Student: What is the target, and where is its site?

Tutor: It is a Bacillota recombinase, possibly just one domain. The site spans helices and loops, mixing hydrophobic and charged side chains. All structures and binding effects here are computed predictions, not measurements.

Student: The target sequence is: MEETYEEYEEKCREIRRQNEELLKLFESDMASLSPKTIQKHLDNVDFYINNYLLREDALTMENGVAYLDSFLGYFFIRKCMWSTLATIKGTAASIKKFYKCMLDHGKLKKEQYEYLCSEIKDSLQQWMDDCAQYNDPDAESPFMFF

The starting minibinder, 89 residues long, is: MKKLTKKEANEILKSLFKKLKEMEDLILEYAEKYGKKSEEVKELVKKYEEFFKFTKRFMLKYEKKGLVNSEKWGKSRFLRLLGDIFLFL

Backbone model:
């Protein structure tokens, strides 16, 4: 049965509320890190679980273990002006750290965390290579007068 | 055209980001008028995506030459990705 837009929005509001609590937990789990480093991890994860996962469907944090390839391998590269080799690495690290926190606090099964880690290990280089190709400043463009 | 000053590169980049915002606003207007899945919206989104890629490559090209600071421009673009249109991009 197809979900109405109102049903989707209500699910997203509840998921955002849940994600806010999860981000508070993640923040407290990083208390030994500098404030700047903590905020960087929070920003990266907030973007993933809220902006990305809720963009078309009402996907929970737990659903998010399966979407890294579509996120880092496609959306981040093509839709995020700040995507670079460094930010792909940093964002992957933040997401891995967040899901470890979720595992440690009983919010995720070990098999789900292992799946996520395997995805990063197997795909990180491909994501970086694809980003470098997309970002290549020497490529020709239909807007050649610049 | 390949030997831009720092001032020229940043002025062009400012114009590119202004145009991107104008295209975003137009896409939202078309989505309301013709529907988010209409051919009119799809065609405009395709053109926007090519212009987005050009803008990013321009920014990175002149950052490599030391004329542009990508952190200044990239963060502002992040905020624009939070609009309704990017729920479907």
């Amino acid at each position: 049965m197809e979900e109405t837009y109102e049903e989707y929005e209500e699910k997203c509001r509840e998921i955002r509320r849940q994600n806010e609590e999860l981000l508070k937990l993640f923040e407290s789990d990083m208390a030994s890190l500098s404030p700047k480093t903590i905020q960087k991890h929070l920003d990266n994860v907030d973007f993933y679980i809220n902006n990305y996962l809720l963009r078309e469907d009402a996907l929970t944090m737990e659903n998010g273990v399966a979407y890294l390839d579509s996120f880092l391998g496609y959306f981040f590269i093509r839709k995020c002006m700040w995507s670079t080799l460094a930010t792909i690495k940093g964002t992957a690290a933040s997401i891995k750290k967040f899901y470890k926190c979720m595992l440690d606090h009983g919010k995720l099964k070990k098999e789900q965390y292992e799946y996520l880690c395997s995805e990063i290990k197997d795909s990180l280089q491909q994501w970086m290579d694809d980003c470098a190709q997309y970002n290549d400043p020497d490529a020709e463009s239909p807007f050649m007068f610049f | 055209m390949k030997k831009l000053t720092k001032k020229e590169a940043n002025e062009i980049l400012k114009s590119l980001f202004k145009k991107l915002k104008e295209m975003e606003d137009l896409i939202l207007e078309y989505a309301e008028k013709y529907g988010k899945k209409s051919e009119e919206v799809k065609e405009l989104v395709k053109k926007y995506e090519e212009f987005f890629k050009f803008t990013k490559r321009f920014m990175l090209k002149y950052e490599k030459k030391g004329l542009v600071n990508s952190e200044k421009w990239g963060k502002s673009r992040f905020l624009r990705l939070l609009g309704d249109i990017f729920l479907f991009l």

Round 1 makes the binder swaps K56E, F78L and L82Q. In helix 2, K56 hydrogen-bonds to target I77, S83 and N135. F78 touches target F47, while L82 has no steady partner. How does the variant stack up against the start?

Tutor: Far behind in predicted binding, so the start remains our baseline, the best design so far. No reliable pose emerges. Glutamate cannot donate lysine's hydrogen bonds, a plausible cause, though the swaps are not separated.

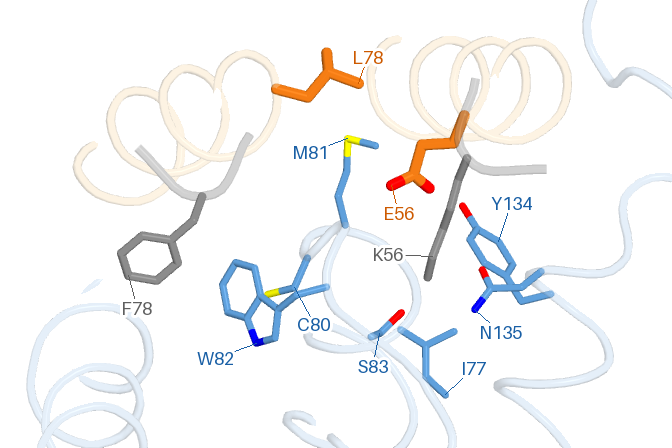
K56E and F78L, with old side chains gray, new ones orange, and target residues, including S83 and N135, blue. Each close-up shows one of several predicted models, with close polar atoms joined by dashes; the text counts only contacts that most of the models share.

Student: Round 2 brings E50D, R57G and L60E to helix 2. E50 grazes target F143, R57 hydrogen-bonds to the target backbone at Y134 and D136, and L60 rests on target N135. Gain, loss, or no real change?

Tutor: A large predicted loss, again without a dependable pose. Glycine removes arginine's hydrogen-bonding side chain and may also loosen the helix.

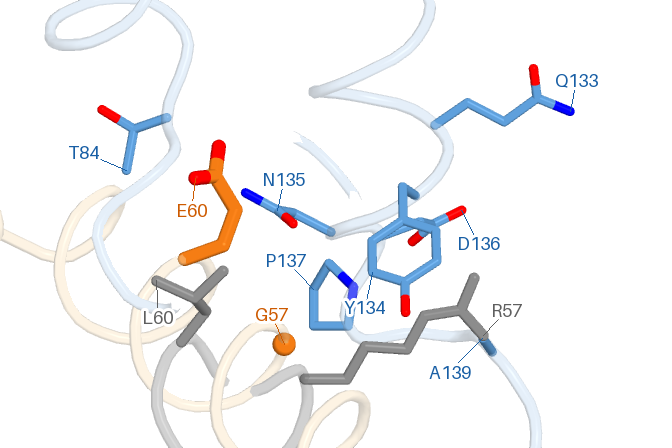
R57G and L60E, with target Y134, N135 and D136.

Student: Round 3 pairs R57K, at that backbone contact, with G74E in helix 3, where glycine brushes target W82. Gain, loss or no change?

Tutor: No real change is predicted, so the baseline stays. K57 only skims the target, E74 leans on target W82, and the pose shifts. New bonds from binder R77 and R80 to target D43 and N44 may compensate.

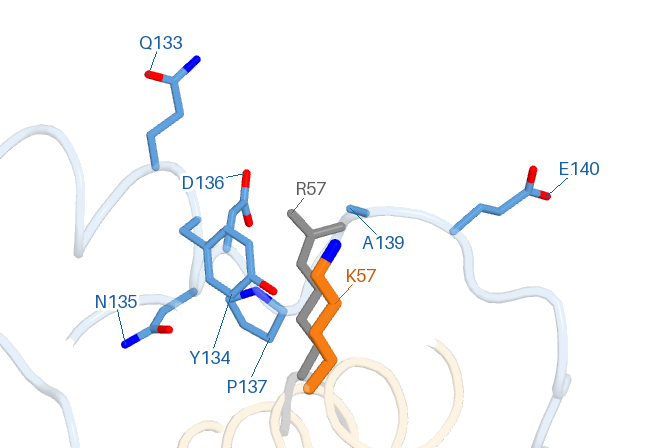
R57K, with target Y134, D136 and P137.

Student: Round 4 tries G74L at the same spot, plus K21A, which replaces a helix 1 lysine with no steady contact. Upgrade or downgrade?

Tutor: A predicted upgrade, and both swaps carry forward. L74 nestles against target M81 and W82, while A21 stays unengaged. Covering that hydrophobic pair is the likeliest explanation.

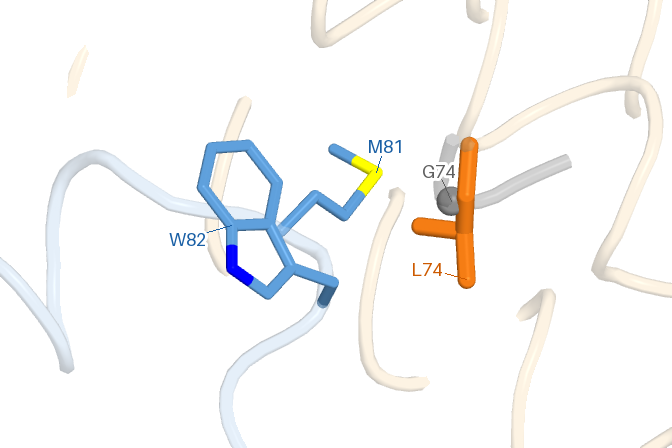
G74L, with target M81 and W82.

Student: Round 5 has E49D, F52V and K53L in helix 2. E49 forms a salt bridge with target K79, F52 lies across target R78, K79 and M81, and K53 touches target Y134. Does this outperform the baseline?

Tutor: No, it is predicted to underperform badly. D49 keeps the bridge and L53 the tyrosine contact, but V52 hardly reaches the target. Valine is probably too small there.

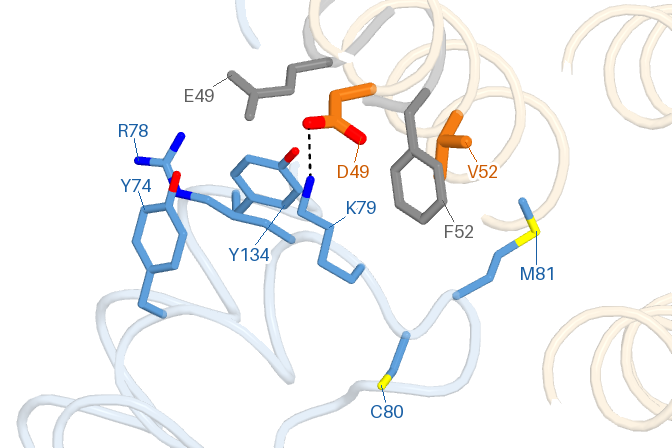
F52V and E49D, with target R78, K79 and M81.

Student: Round 6 combines K61F and F86T. K61 rests on target P137, and F86, in helix 4, grazes target R55. Is this likely to hurt?

Tutor: Yes, predicted binding falls sharply. F61 still meets target P137 and T86 skims target F75, while binder F52 loses target R78. These modest changes don't readily explain the drop.

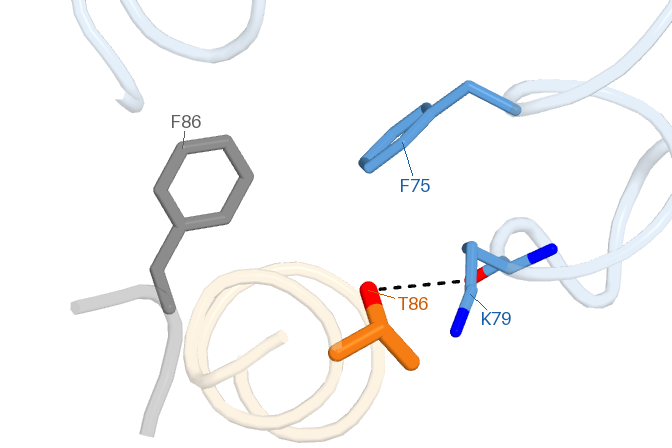
F86T, with target F75 and K79 and the old binder overlaid on the new pose.

Student: Round 7 makes E49D, R77Y and L87K. E49 pairs with target K79, R77 in helix 3 touches target M81, and L87 in helix 4 has no steady partner. How does it compare with the baseline?

Tutor: Ahead in the predictions, so all three are kept. D49 holds the bridge, and Y77 covers target M81 and W82. K87 forms a salt bridge with target E9, despite the target's positive R16 nearby. Elsewhere, binder K36 and K64 gain polar contacts. Aromatic packing and charge pairing may both contribute.

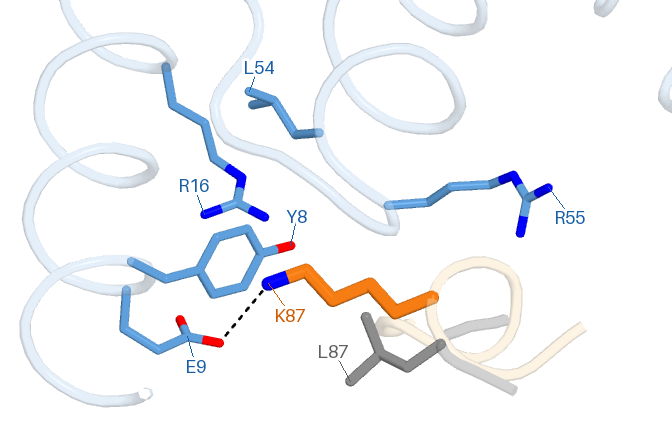
L87K, with target E9, R16 and R55.

Student: Say round 8 introduces K36Q and K56F. Loop residue K36 hydrogen-bonds to the backbone of target R55, and K56 to target S83 and N135. Gain, loss, or no real change?

Tutor: A large computed loss, with no trustworthy pose. As in round 1, losing lysine's hydrogen bonds at position 56 is a reasonable suspect.

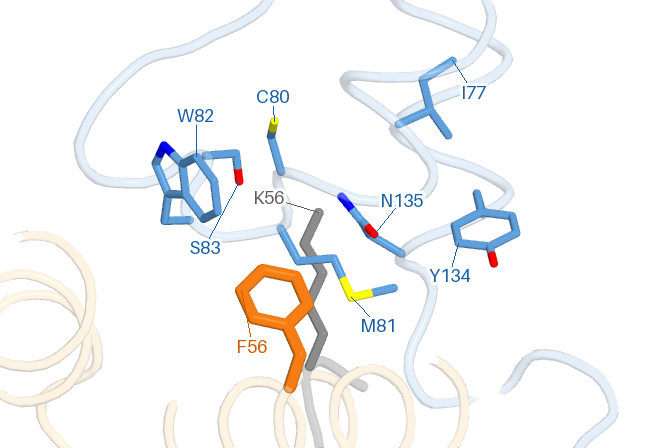
K56F, with target M81, S83 and N135.

Student: Round 9 tries K14E, S15A and F78Q. The first two positions, in helix 1, lack steady contacts, and F78 now touches target W82. Gain, loss or no change?

Tutor: Essentially no predicted change, and the baseline stands. Q78 also lies against target W82, suggesting that this contact doesn't require a ring.

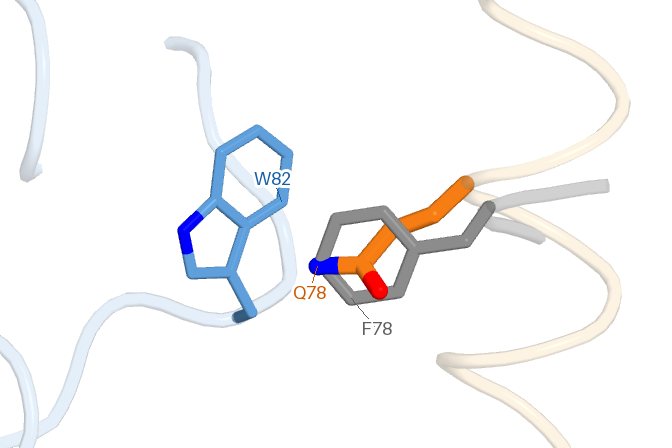
F78Q, with target W82.

Student: Round 10 has I27L, L74Y and Y77W. I27 has no steady partner, while L74 and Y77 both cover target M81 and W82. Upgrade or downgrade?

Tutor: A predicted downgrade. Both new rings keep those partners, but binder K36 loses its hydrogen bond and binder F86 leaves target W82. The extra bulk may disturb the surrounding fit.

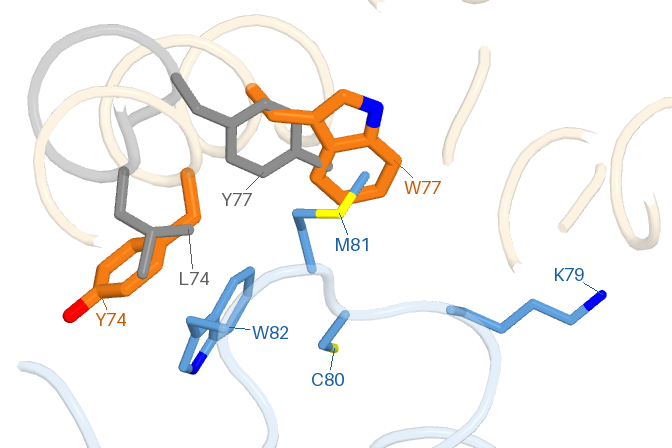
Y77W and L74Y, with target M81 and W82.

Student: Round 11 brings F52L, R57E and F78W. F52 spans target R78 through M81, R57 bonds to the target backbone at Q133, Y134 and E140, and F78 touches target W82. Is it fair to say this beats the baseline?

Tutor: No, it is modelled as far weaker. W78 adds target F47, but L52 covers less and E57 loses the hydrogen bonds. Glutamate probably suits neither the backbone carbonyls nor that acidic target loop.

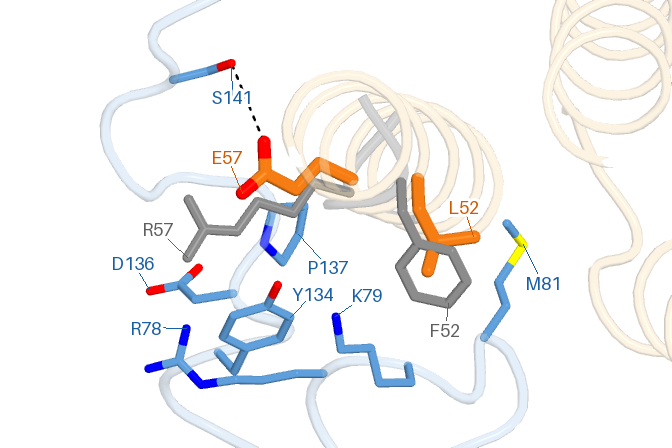
R57E and F52L, with target K79, M81, Y134 and D136.

Student: Round 12 makes F17W, M59Y and K87W. F17 in helix 1 and M59 in helix 2 touch target M81, and K87 pairs with target E9. Would this harm the interaction?

Tutor: Yes, severely, by prediction. W17 retains target M81, Y59 has no steady contact, and W87 trades the salt bridge for target Y8. Lost packing and lost charge pairing could both matter.

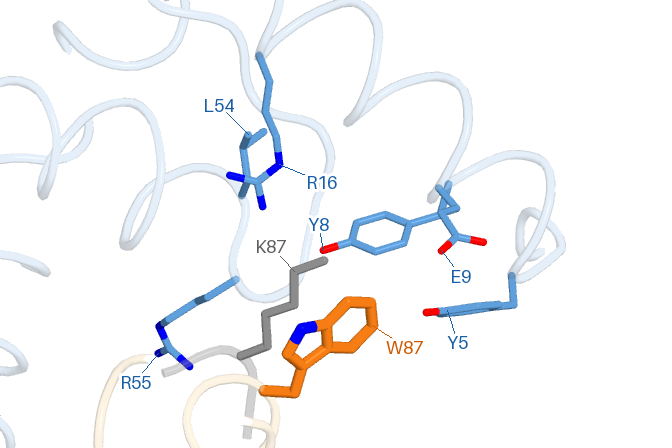
K87W, with target Y8, E9 and R16.

Student: Round 13 pairs D49L with K56S. D49 bridges to target K79, and K56 bonds to target S83 and N135. Where does it stand against the baseline?

Tutor: Far behind in predicted binding, with no reliable pose. Leucine cannot form the salt bridge, and serine, although polar, is probably too short to replace lysine.

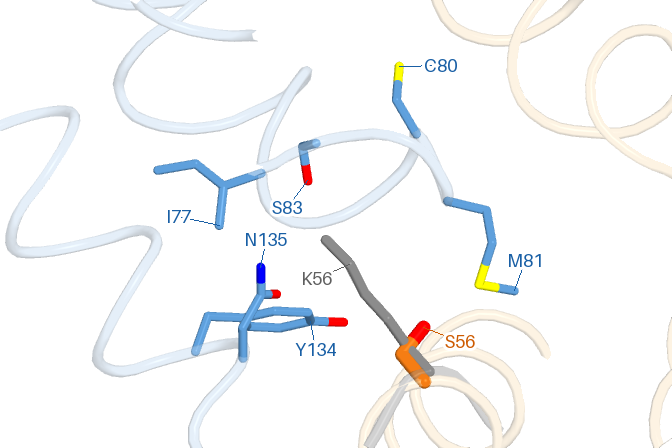
K56S overlaid on the earlier design's pose, with target S83 and N135.

Student: Suppose round 14 introduces F52D, F54S and F86Y. F52 spans target R78 through M81, F54 touches target F143, and F86 now meets target F47, F75 and W82. Gain, loss, or no real change?

Tutor: A large predicted loss. Y86 adds a hydrogen bond to the backbone of target K79, and S54 touches target P142 and F143, but D52 makes scant contact. Position 52 seems to need broad packing, even beside positive charges.

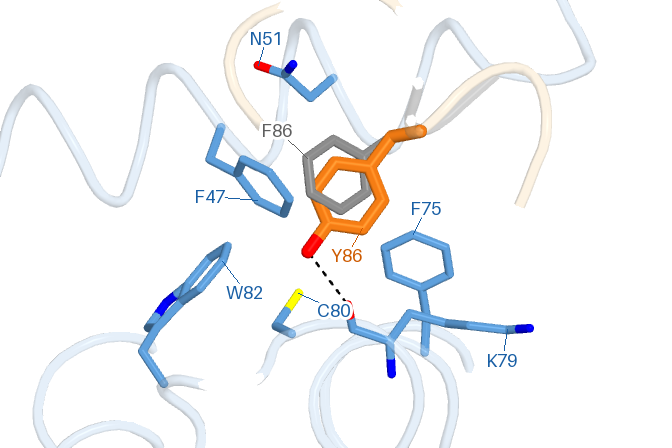
F86Y, with target F47, F75, K79 and W82.

Student: Round 15 tries K53L, K64R and S76I. K53 touches target Y134, K64 in helix 2 pairs with target D138, and S76 has no steady partner. Gain, loss or no change?

Tutor: A predicted gain, and all three carry forward. L53 stays on target Y134, R64 keeps the bridge and adds target P137, and I76 remains unengaged. Leucine's hydrophobicity and arginine's broader tip may help, but neither is isolated.

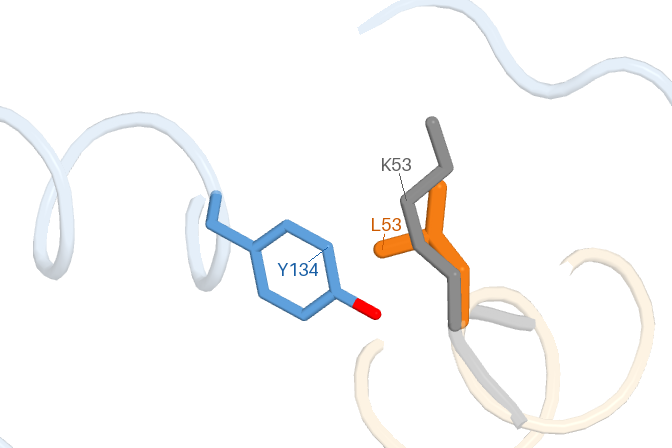
K53L, with target Y134.

Student: Round 16 makes K3N in a loop and K75E in helix 3. Neither lysine steadily contacts the target. Upgrade or downgrade?

Tutor: Neither; the prediction is a sideways move, so the baseline stays. The replacements make no steady contact either, which probably explains it.

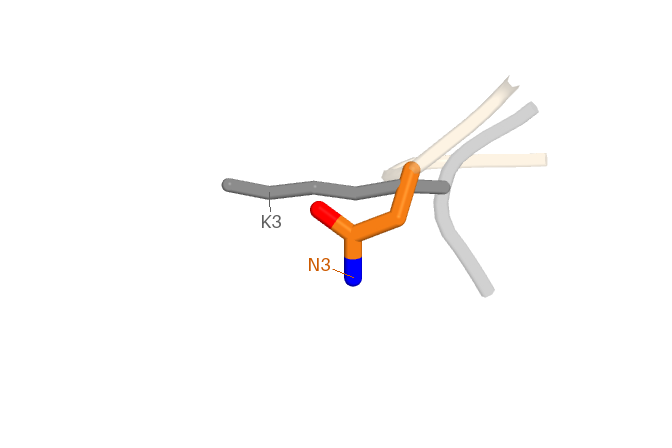
K3N, with no target residue near enough to draw.

Student: Which design is best overall?

Tutor: The round 15 design, carrying K21A, E49D, K53L, K64R, G74L, S76I, R77Y and L87K. It has a confidently modelled interface and is predicted to bind far better than the start.

Its sequence is: MKKLTKKEANEILKSLFKKLAEMEDLILEYAEKYGKKSEEVKELVKKYDEFFLFTKRFMLKYERKGLVNSEKWLKIYFLRLLGDIFKFL

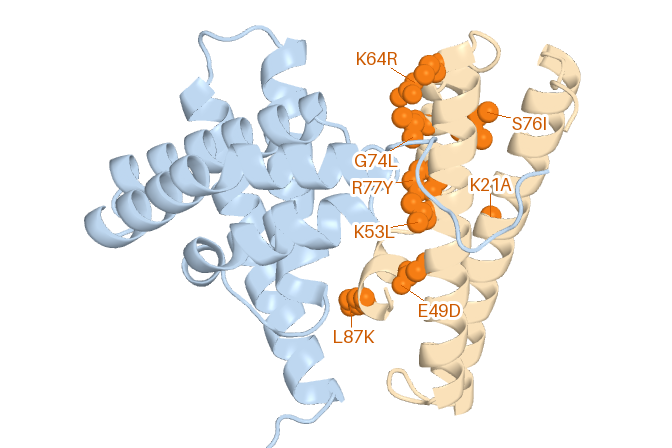
The final complex, with the target pale blue, the binder pale orange, and side chains changed from the start as orange spheres.

Student: So what does this target want from a binder?

Tutor: The swaps come in groups, so individual roles are inferred. The predictions favor a helix 2 with an aromatic F52 across target R78 through M81, and long, positive hydrogen-bond donors at 56 and 57, facing target S83, N135 and the backbone around D136. They also favor hydrophobic cover, with binder F17, M59, L74 and Y77 around target M81, binder L53 on target Y134, and binder F86 among target F47, F75 and W82. Complementary charges complete the site, as binder D49, R64 and K87 meet target K79, D138 and E9, respectively.

The predictions argue against replacing the binder's K56, shrinking its F52, putting glycine or glutamate at 57, giving up the salt bridges, or enlarging 74 and 77 together beyond leucine and tyrosine.